User: Which surface does this 79-residue minibinder cover on its target, an N-acetyltransferase domain-containing protein from the FCB group?

Target: MQDDPLIDGYTIGPARPEELEPICDIAKVAWESIHDAVIELVGAPIHEAVSGNWRERKANQIRRQYENNANWVLSVRSGGAVAGFVTFAIDEEMSLGTIRNNAVEAGHQGKGIATAMYCHVLDRFRLAGLAYASVTTGLDSGHAPARRAYEKVGFDLRREDVTYYQAL

Starting binder: VSYDESDLEQLYKLLMRAKHQFPSLFGFDFEPEDFIDLFRKRGMSYSEAAQRLEEAEGGDDAEAFLRDLVNNPPDDDDV

Predicted structure:
């Protein structure tokens, strides 16, 4: 198992094949509050039409990321058990690293793990010689903790997008 | 249809670039991986999908190509 120290009691390294499904389970739980926030904004009928079956889609997205490059899917471990994860992508031609999907299991939250994960990935980008990093998150209240964590680790330039819906 | 790993890596790179250029196309929860699944359902090889995106050079033609796939998803019977 390839493990780097993260913070006291936690390690981080490329996900093992047997860790992939636990990572997907963490993601399904973590994205519940995100989808609840979208339902509050646009209503359940629109959300069901455009985001139905989102749990399996999220899991498949992570499985495809693992298929593409298993080293870009990192497991955060406590005593050998998965406590969180972060995925990323590197584009050397654009000199850009992108932090993608990530979550900390609820029982492990509030310990600085998310900030440590982001710093770890940013250090990987620096060691790869990249000039830039990016991350995308939502502007809704459900993403406020993620926004604060990203800003804390140095993400200071922001572009915003908006999507409108109407019932016909 | 060939699904070679080096073609997948290239297709991912092009889709990540498209996400940066056309974030509204991906919206809230649509990701490069969802396009990969659409390509597979259509029977399009990774190399063909990458070629289409490379020929568009990240411009309006790339957006149109990807938006058409979202709006006209392949029939399950076509796989």
């Amino acid at each position: 198992m390839q493990d780097d120290p993260l913070i006291d009691g936690y390690t981080i390294g490329p996900a093992r094949p047997e860790e992939l499904e636990p990572i997907c389970d963490i993601a399904k739980v973590a994205w519940e509050s995100i989808h609840d926030a979208v339902i509050e904004l646009v209503g359940a009928p629109i959300h069901e039409a455009v985001s139905g079956n989102w749990r399996e889609r999220k899991a498949n997205q992570i499985r495809r990321q693992y298929e593409n490059n298993a080293n870009w899917v990192l497991s955060v471990r406590s005593g050998g058990a998965v406590a969180g994860f972060v995925t990323f992508a590197i584009d050397e031609e654009m000199s850009l690293g992108t932090i993608r999907n990530n979550a900390v299991e609820a029982g492990h939250q509030g310990k600085g793990i998310a900030t440590a994960m982001y710093c770890h990935v940013l250090d990987r980008f620096r060691l790869a010689g990249l000039a830039y990093a990016s991350v995308t998150t939502g502007l809704d209240s459900g993403h406020a903790p993620a926004r604060r964590a990203y800003e804390k680790v140095g993400f200071d330039l922001r572009r915003e997008d908006v999507t409108y819906y109407q019932a016909l | 249809v060939s699904y070679d790993e080096s073609d997948l890596e290239q297709l991912y790179k092009l889709l990540m670039r498209a996400k940066h250029q056309f974030p509204s196309l991906f919206g809230f929860d649509f990701e490069p991986e969802d396009f990969i699944d659409l390509f597979r359902k259509r029977g399009m090889s990774y190399s063909e999908a990458a070629q289409r995106l490379e020929e568009a050079e990240g411009g309006d033609d790339a957006e149109a190509f990807l938006r058409d796939l979202v709006n006209n998803p392949p029939d399950d019977d076509d796989v």

Expert: It covers a helix bearing the target's Arg57, Gln61 and Arg64, strands bearing Asp91 and Arg100, and a patch around His35 and Val38. All structures and outcomes here are model predictions, so experiments might disagree.

User: Swaps are in the binder, their contact partners are in the target, and the baseline is the best design so far. The first step changes leucine 8 to methionine, glutamate 31 to lysine and aspartate 34 to glycine. Leu8 rests on Glu67, while Glu31 and Asp34 form salt bridges with Arg100 and Arg57, respectively. Is this affinity-enhancing, affinity-reducing or affinity-neutral?

Expert: Strongly affinity-reducing, as predicted. No reliable bound arrangement emerges. Removing acids that face arginines probably costs charge attraction.

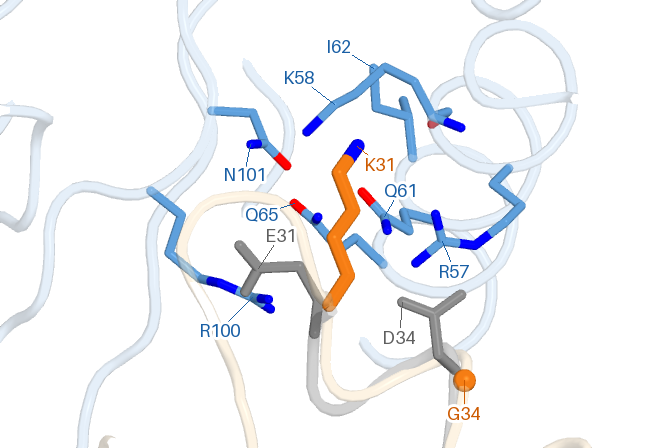
Aspartate 34 to glycine and glutamate 31 to lysine, overlaid on the baseline pose near Arg57 and Arg100, with old side chains gray, new ones orange and target residues blue. Throughout, dashed lines are the polar contacts of just the one model drawn; the text follows the consensus of the predictions, so the two can differ.

User: Suppose the baseline acquires glutamine 10 to alanine and alanine 62 to leucine, neither position having a lasting target contact. Which way does binding move?

Expert: Upward, in the prediction, and this becomes the baseline. Neither new residue engages the target, but the binder's Tyr12 trades a hydrogen bond to Gln65's backbone for one to Arg100, and its Glu33 bonds to Gln65. The benefit may be indirect.

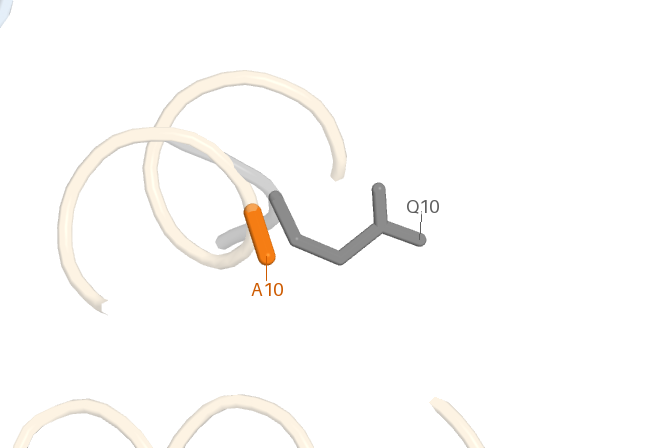
Glutamine 10 to alanine, with no target residue close enough to draw.

User: Next come lysine 13 to glutamate, proline 23 to serine and aspartate 34 to proline. Lys13 grazes Asp91, Pro23 lies against Arg159 and Asp161, and Asp34 holds Arg57 and Gln61. How well does this bind?

Expert: Far less well, by prediction, with no dependable placement. Proline at 34 removes the charge and may distort its helix, while Glu13 could repel the target's Asp91.

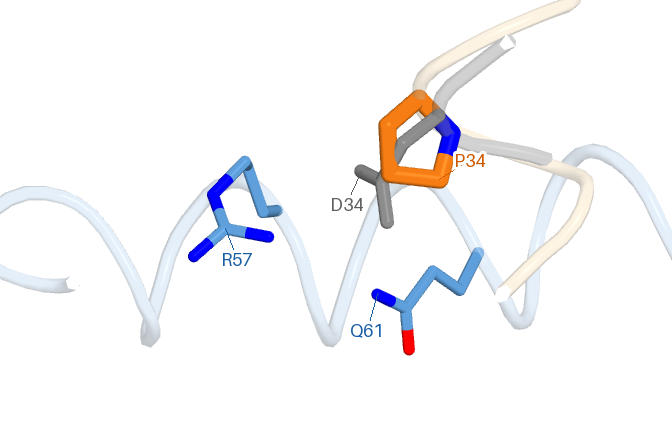
Aspartate 34 to proline, overlaid on the baseline pose beside Arg57 and Gln61.

User: Does binding survive lysine 13 to methionine, phenylalanine 28 to glutamine and glutamate 31 to arginine? The old residues brush Asp91, cover His35 and Val38, and pair with Arg100, respectively.

Expert: No, predicted binding weakens sharply, and the pose is uncertain. Glutamine probably covers that patch poorly, and Arg31 would bring positive charge toward the target's Arg100.

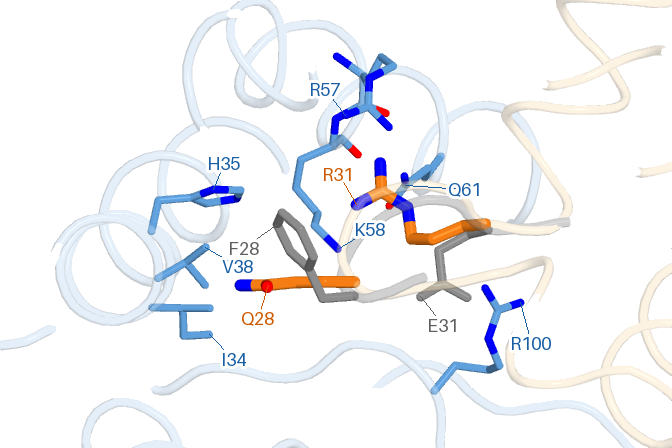
Phenylalanine 28 to glutamine and glutamate 31 to arginine, overlaid on the baseline pose near His35, Val38 and Arg100.

User: Take glutamate 9 to phenylalanine, aspartate 29 to alanine and aspartate 37 to serine. Glu9 skims Asn68, Asp29 engages His35, Ser51, Arg57 and Gln61, and Asp37 pairs with Arg64. Does this outperform the baseline?

Expert: No, it is predicted to underperform. Phe9 reaches Trp72 and Ser37 hydrogen-bonds to Arg64, but Ala29 keeps only a backbone bond to Arg57. The lost salt bridges probably outweigh the new packing.

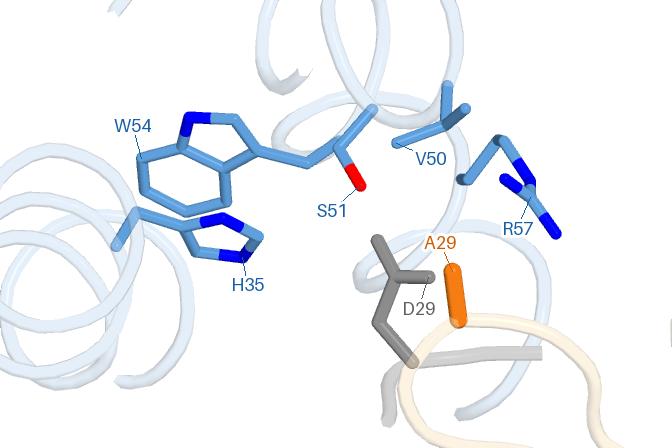
Aspartate 29 to alanine, near His35, Ser51 and Arg57.

User: How would you categorise glutamate 9 to alanine, tyrosine 46 to aspartate and aspartate 68 to arginine? Glu9 skims Asn68, Tyr46 hydrogen-bonds to Glu67, and the binder's Asp68 has no regular partner.

Expert: Affinity-enhancing in the model, so the baseline takes all three. Ala9 still skims Asn68, and the other two make no stable contact. New salt bridges from the binder's Lys13 to Glu93 and Arg40 to Glu67 may compensate for the lost tyrosine.

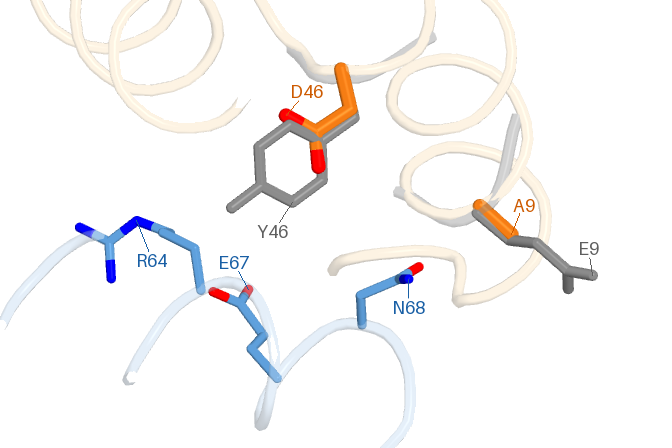
Tyrosine 46 to aspartate and glutamate 9 to alanine, near Arg64, Glu67 and Asn68.

User: Where would proline 23 to alanine and proline 32 to alanine send binding? Pro23 sits against Arg159 and Asp161, and Pro32 just reaches Arg100.

Expert: Steeply downward, the prediction says. Neither alanine holds a contact, the binder shifts, and its Met16 leaves Thr98. The rigid prolines may help shape the segment between the first two helices.

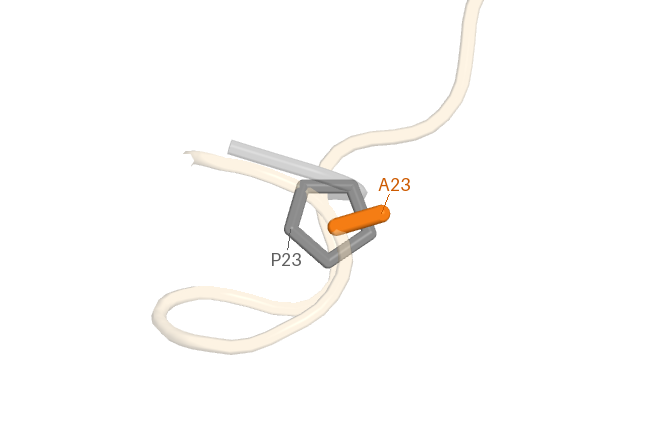
Proline 23 to alanine, with the old binder overlaid on the new pose and no target residue close enough to draw.

User: Phe28 covers Ile34, His35 and Val38, while Glu33 lies along Gln61, Arg64 and Gln65 and pairs with Arg100. How is binding after phenylalanine 28 to aspartate and glutamate 33 to glutamine?

Expert: Much poorer in the model, which finds no convincing pose. Placing a charge against a largely nonpolar patch is probably costly, and Gln33 cannot form a salt bridge.

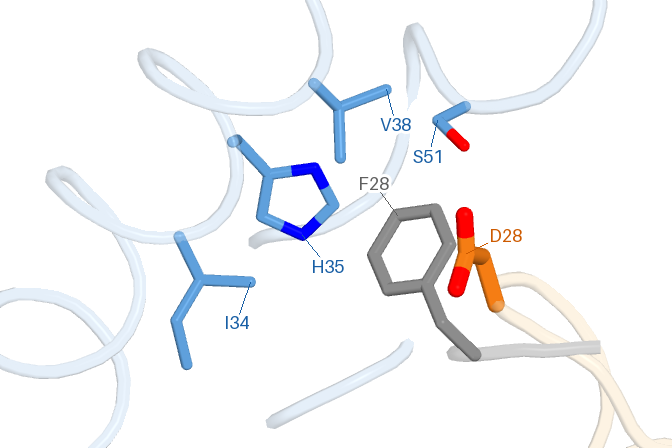
Phenylalanine 28 to aspartate, overlaid on the baseline pose near Ile34, His35 and Val38.

User: Does binding stay intact with tyrosine 12 to histidine, phenylalanine 30 to arginine and valine 70 to leucine? Tyr12 leans on Gln65 and Asn68, Phe30 grazes Arg57, and Val70 has no lasting contact.

Expert: Yes, and predicted binding improves, giving a new baseline. His12 hydrogen-bonds to Asn68 and Arg100, Arg30 only brushes Arg57 and Gln61, and Leu70 stays uninvolved. The smaller polar ring may suit this spot, though its contribution is not isolated.

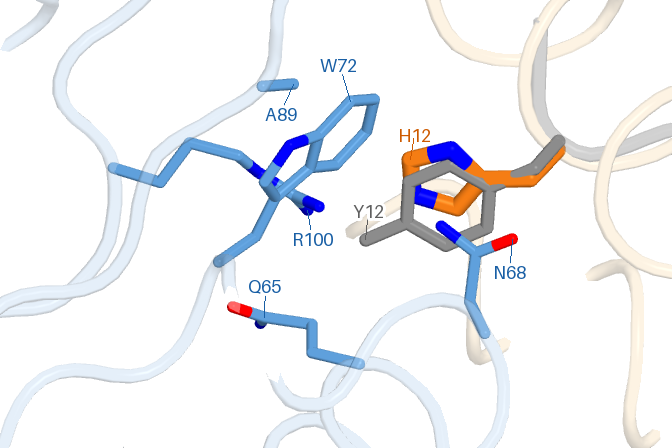
Tyrosine 12 to histidine, near Gln65, Asn68 and Arg100.

User: Can leucine 8 to arginine, glutamate 31 to histidine and proline 32 to glutamine beat that baseline? Leu8 rests on Glu67 and Asn68, Glu31 pairs with Arg100, and Pro32 grazes it.

Expert: No, the variant is predicted to fall far short. Arg8 bonds to Glu67's backbone and Gln32 to Arg100, but His31 lacks the salt bridge. The binder shifts and its His12 loses its hydrogen bonds, so the new bonds apparently compensate poorly.

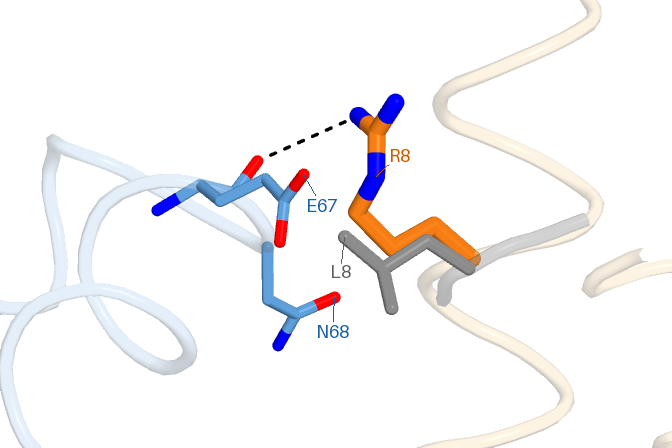
Leucine 8 to arginine, beside Glu67 and Asn68.

User: Which category fits leucine 8 to aspartate, proline 32 to aspartate and glutamate 33 to phenylalanine? Leu8 contacts Glu67 and Asn68, Pro32 grazes Arg100, and Glu33 pairs with it.

Expert: Heavily affinity-reducing, by prediction. Asp32 takes over the salt bridge to Arg100, and Phe33 lies on Gln61 and Arg64, but Asp8 hardly reaches Asn68. Moving the charge probably cannot make up for losing the proline and the leucine's packing.

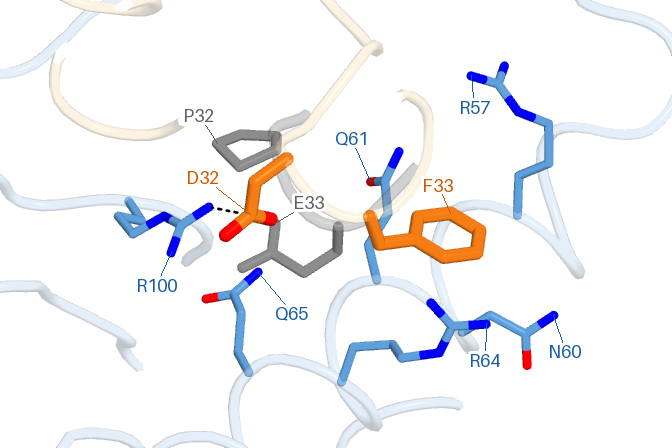
Glutamate 33 to phenylalanine and proline 32 to aspartate, near Gln61, Arg64 and Arg100.

User: Imagine leucine 8 to isoleucine, histidine 12 to asparagine and glutamate 33 to aspartate. Leu8 rests on Glu67 and Asn68, His12 bonds to Asn68 and Arg100, and Glu33 pairs with Arg100. Which way does binding go?

Expert: Predicted binding stays about flat, and the baseline stands. Ile8 keeps the packing, Asn12 bonds to Arg100, and Asp33 retains the salt bridge. Similar chemistry seems to be enough.

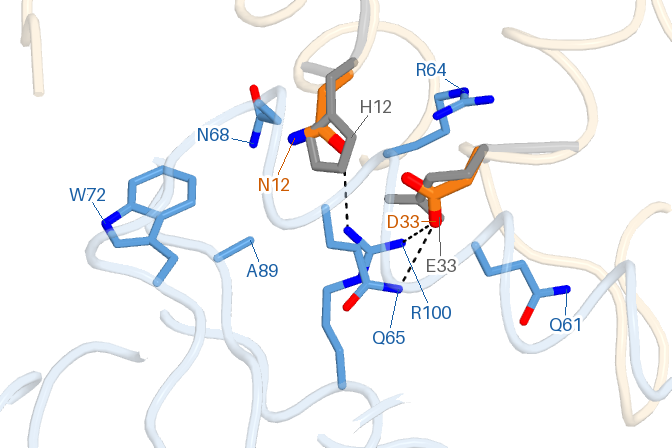
Glutamate 33 to aspartate and histidine 12 to asparagine, near Gln65, Asn68 and Arg100.

User: From those same contacts, how well does it bind after histidine 12 to aspartate and glutamate 33 to glutamine?

Expert: Less well, the model suggests. Asp12 gains a salt bridge to Arg100, but Gln33 offers hydrogen bonds instead of one, and the binder's Glu31 loses its pairing too. Arg100 may be better served by acids at 31 and 33.

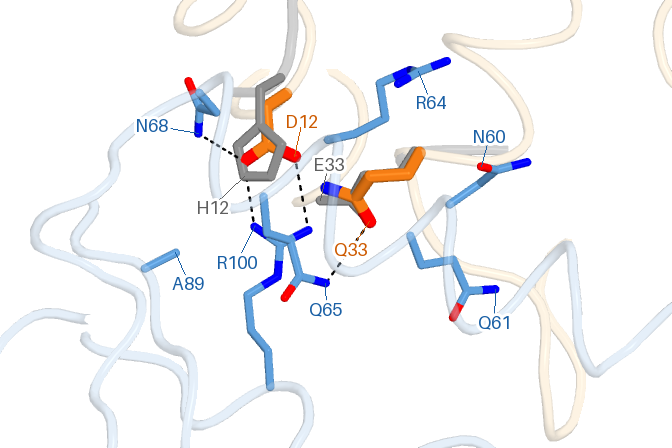
Glutamate 33 to glutamine and histidine 12 to aspartate, near Gln65, Asn68 and Arg100.

User: Does binding withstand phenylalanine 28 to valine, glutamate 33 to tyrosine and aspartate 34 to lysine? Phe28 covers His35 and Val38, and the acids pair with Arg100 and Arg57, respectively.

Expert: No, predicted binding drops greatly, with no trustworthy pose. Valine may be too small for the patch, and Lys34 would likely repel the target's Arg57.

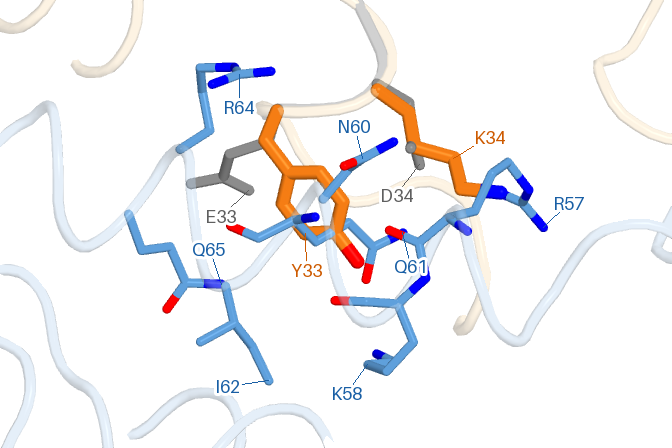
Glutamate 33 to tyrosine and aspartate 34 to lysine, overlaid on the baseline pose near Arg57, Gln61 and Arg64.

User: Is the baseline outperformed by arginine 17 to tyrosine, aspartate 29 to glutamine and glutamate 31 to threonine? Arg17 pairs with Asp91 and Glu93, Asp29 with Arg57, and Glu31 with Arg100.

Expert: No, the variant is predicted to do far worse, and its placement is unresolved. Each swap removes a charge that complements the target, which plausibly explains the drop.

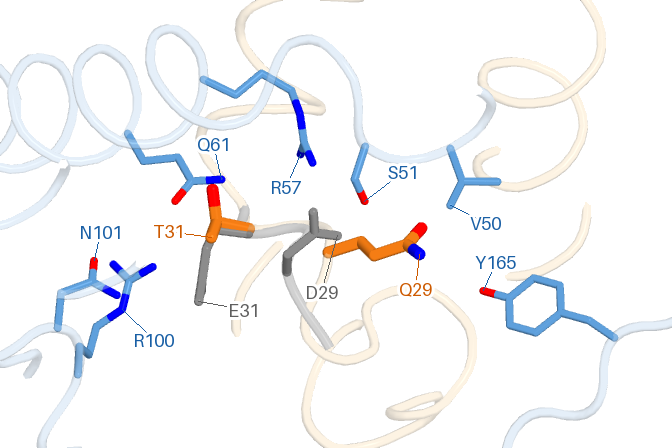
Aspartate 29 to glutamine and glutamate 31 to threonine, overlaid on the baseline pose near Ser51, Arg57 and Arg100.

User: Categorise alanine 9 to methionine, phenylalanine 28 to histidine and arginine 40 to lysine. Ala9 skims Asn68, Phe28 covers His35 and Val38, and Arg40 pairs with Glu67 close to Arg64.

Expert: Strongly affinity-reducing, as modelled. Met9 still only skims Asn68, His28 keeps Val38 but loses His35, and Lys40 loses the salt bridge while remaining near the positive Arg64. Either loss could contribute.

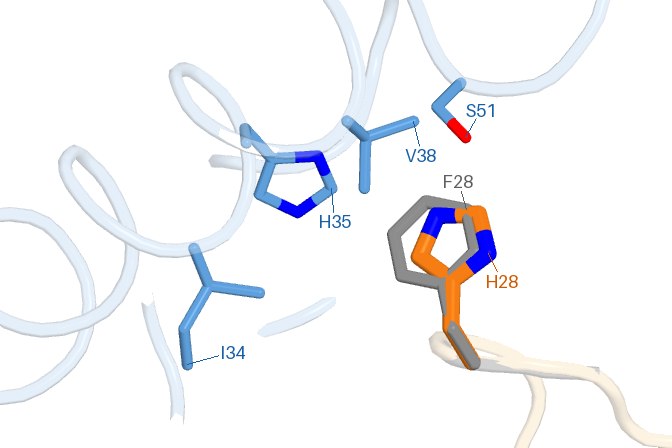
Phenylalanine 28 to histidine, near Ile34, His35 and Val38.

User: Which design comes out best, and what does this target want?

Expert: The best carries the swaps from steps two, six and nine. It has a confidently modelled interface and is predicted to bind far better than the start.

Final binder: VSYDESDLAALHKLLMRAKHQFPSLFGFDREPEDFIDLFRKRGMSDSEAAQRLEEAEGGDDLEAFLRRLLNNPPDDDDV

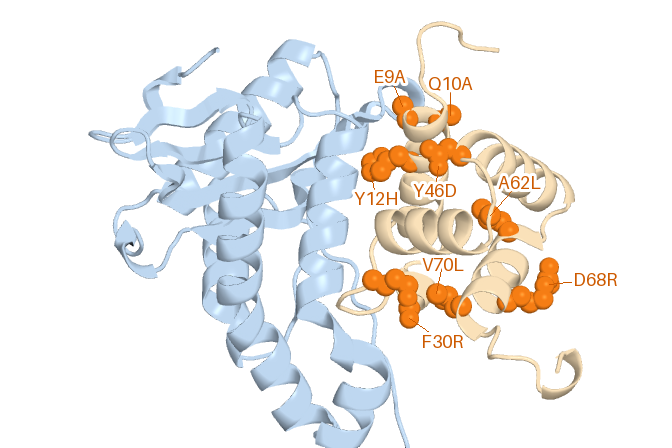
The final complex, with the target pale blue, the binder pale orange and side chains that differ from the start as orange spheres.

The predictions favor binder acids facing the target's arginines: Asp29 and Asp34 at Arg57, Asp37 at Arg64, and Glu31 and Glu33 at Arg100, with aspartate also tolerated at 33. The binder's Arg17 complements Asp91 and Glu93, and its Arg40 complements Glu67.

They also favor phenylalanine at 28 over the target's His35 and Val38, leucine or isoleucine at 8, histidine or asparagine at 12, and prolines at 23 and 32. The binder's Met16 and His20 pack against the strands, though no step tests them.

They disfavor neutralising or reversing those acids, replacing the prolines, and putting a smaller or more polar side chain at 28. Because the swaps come in groups, each single-position preference remains an inference.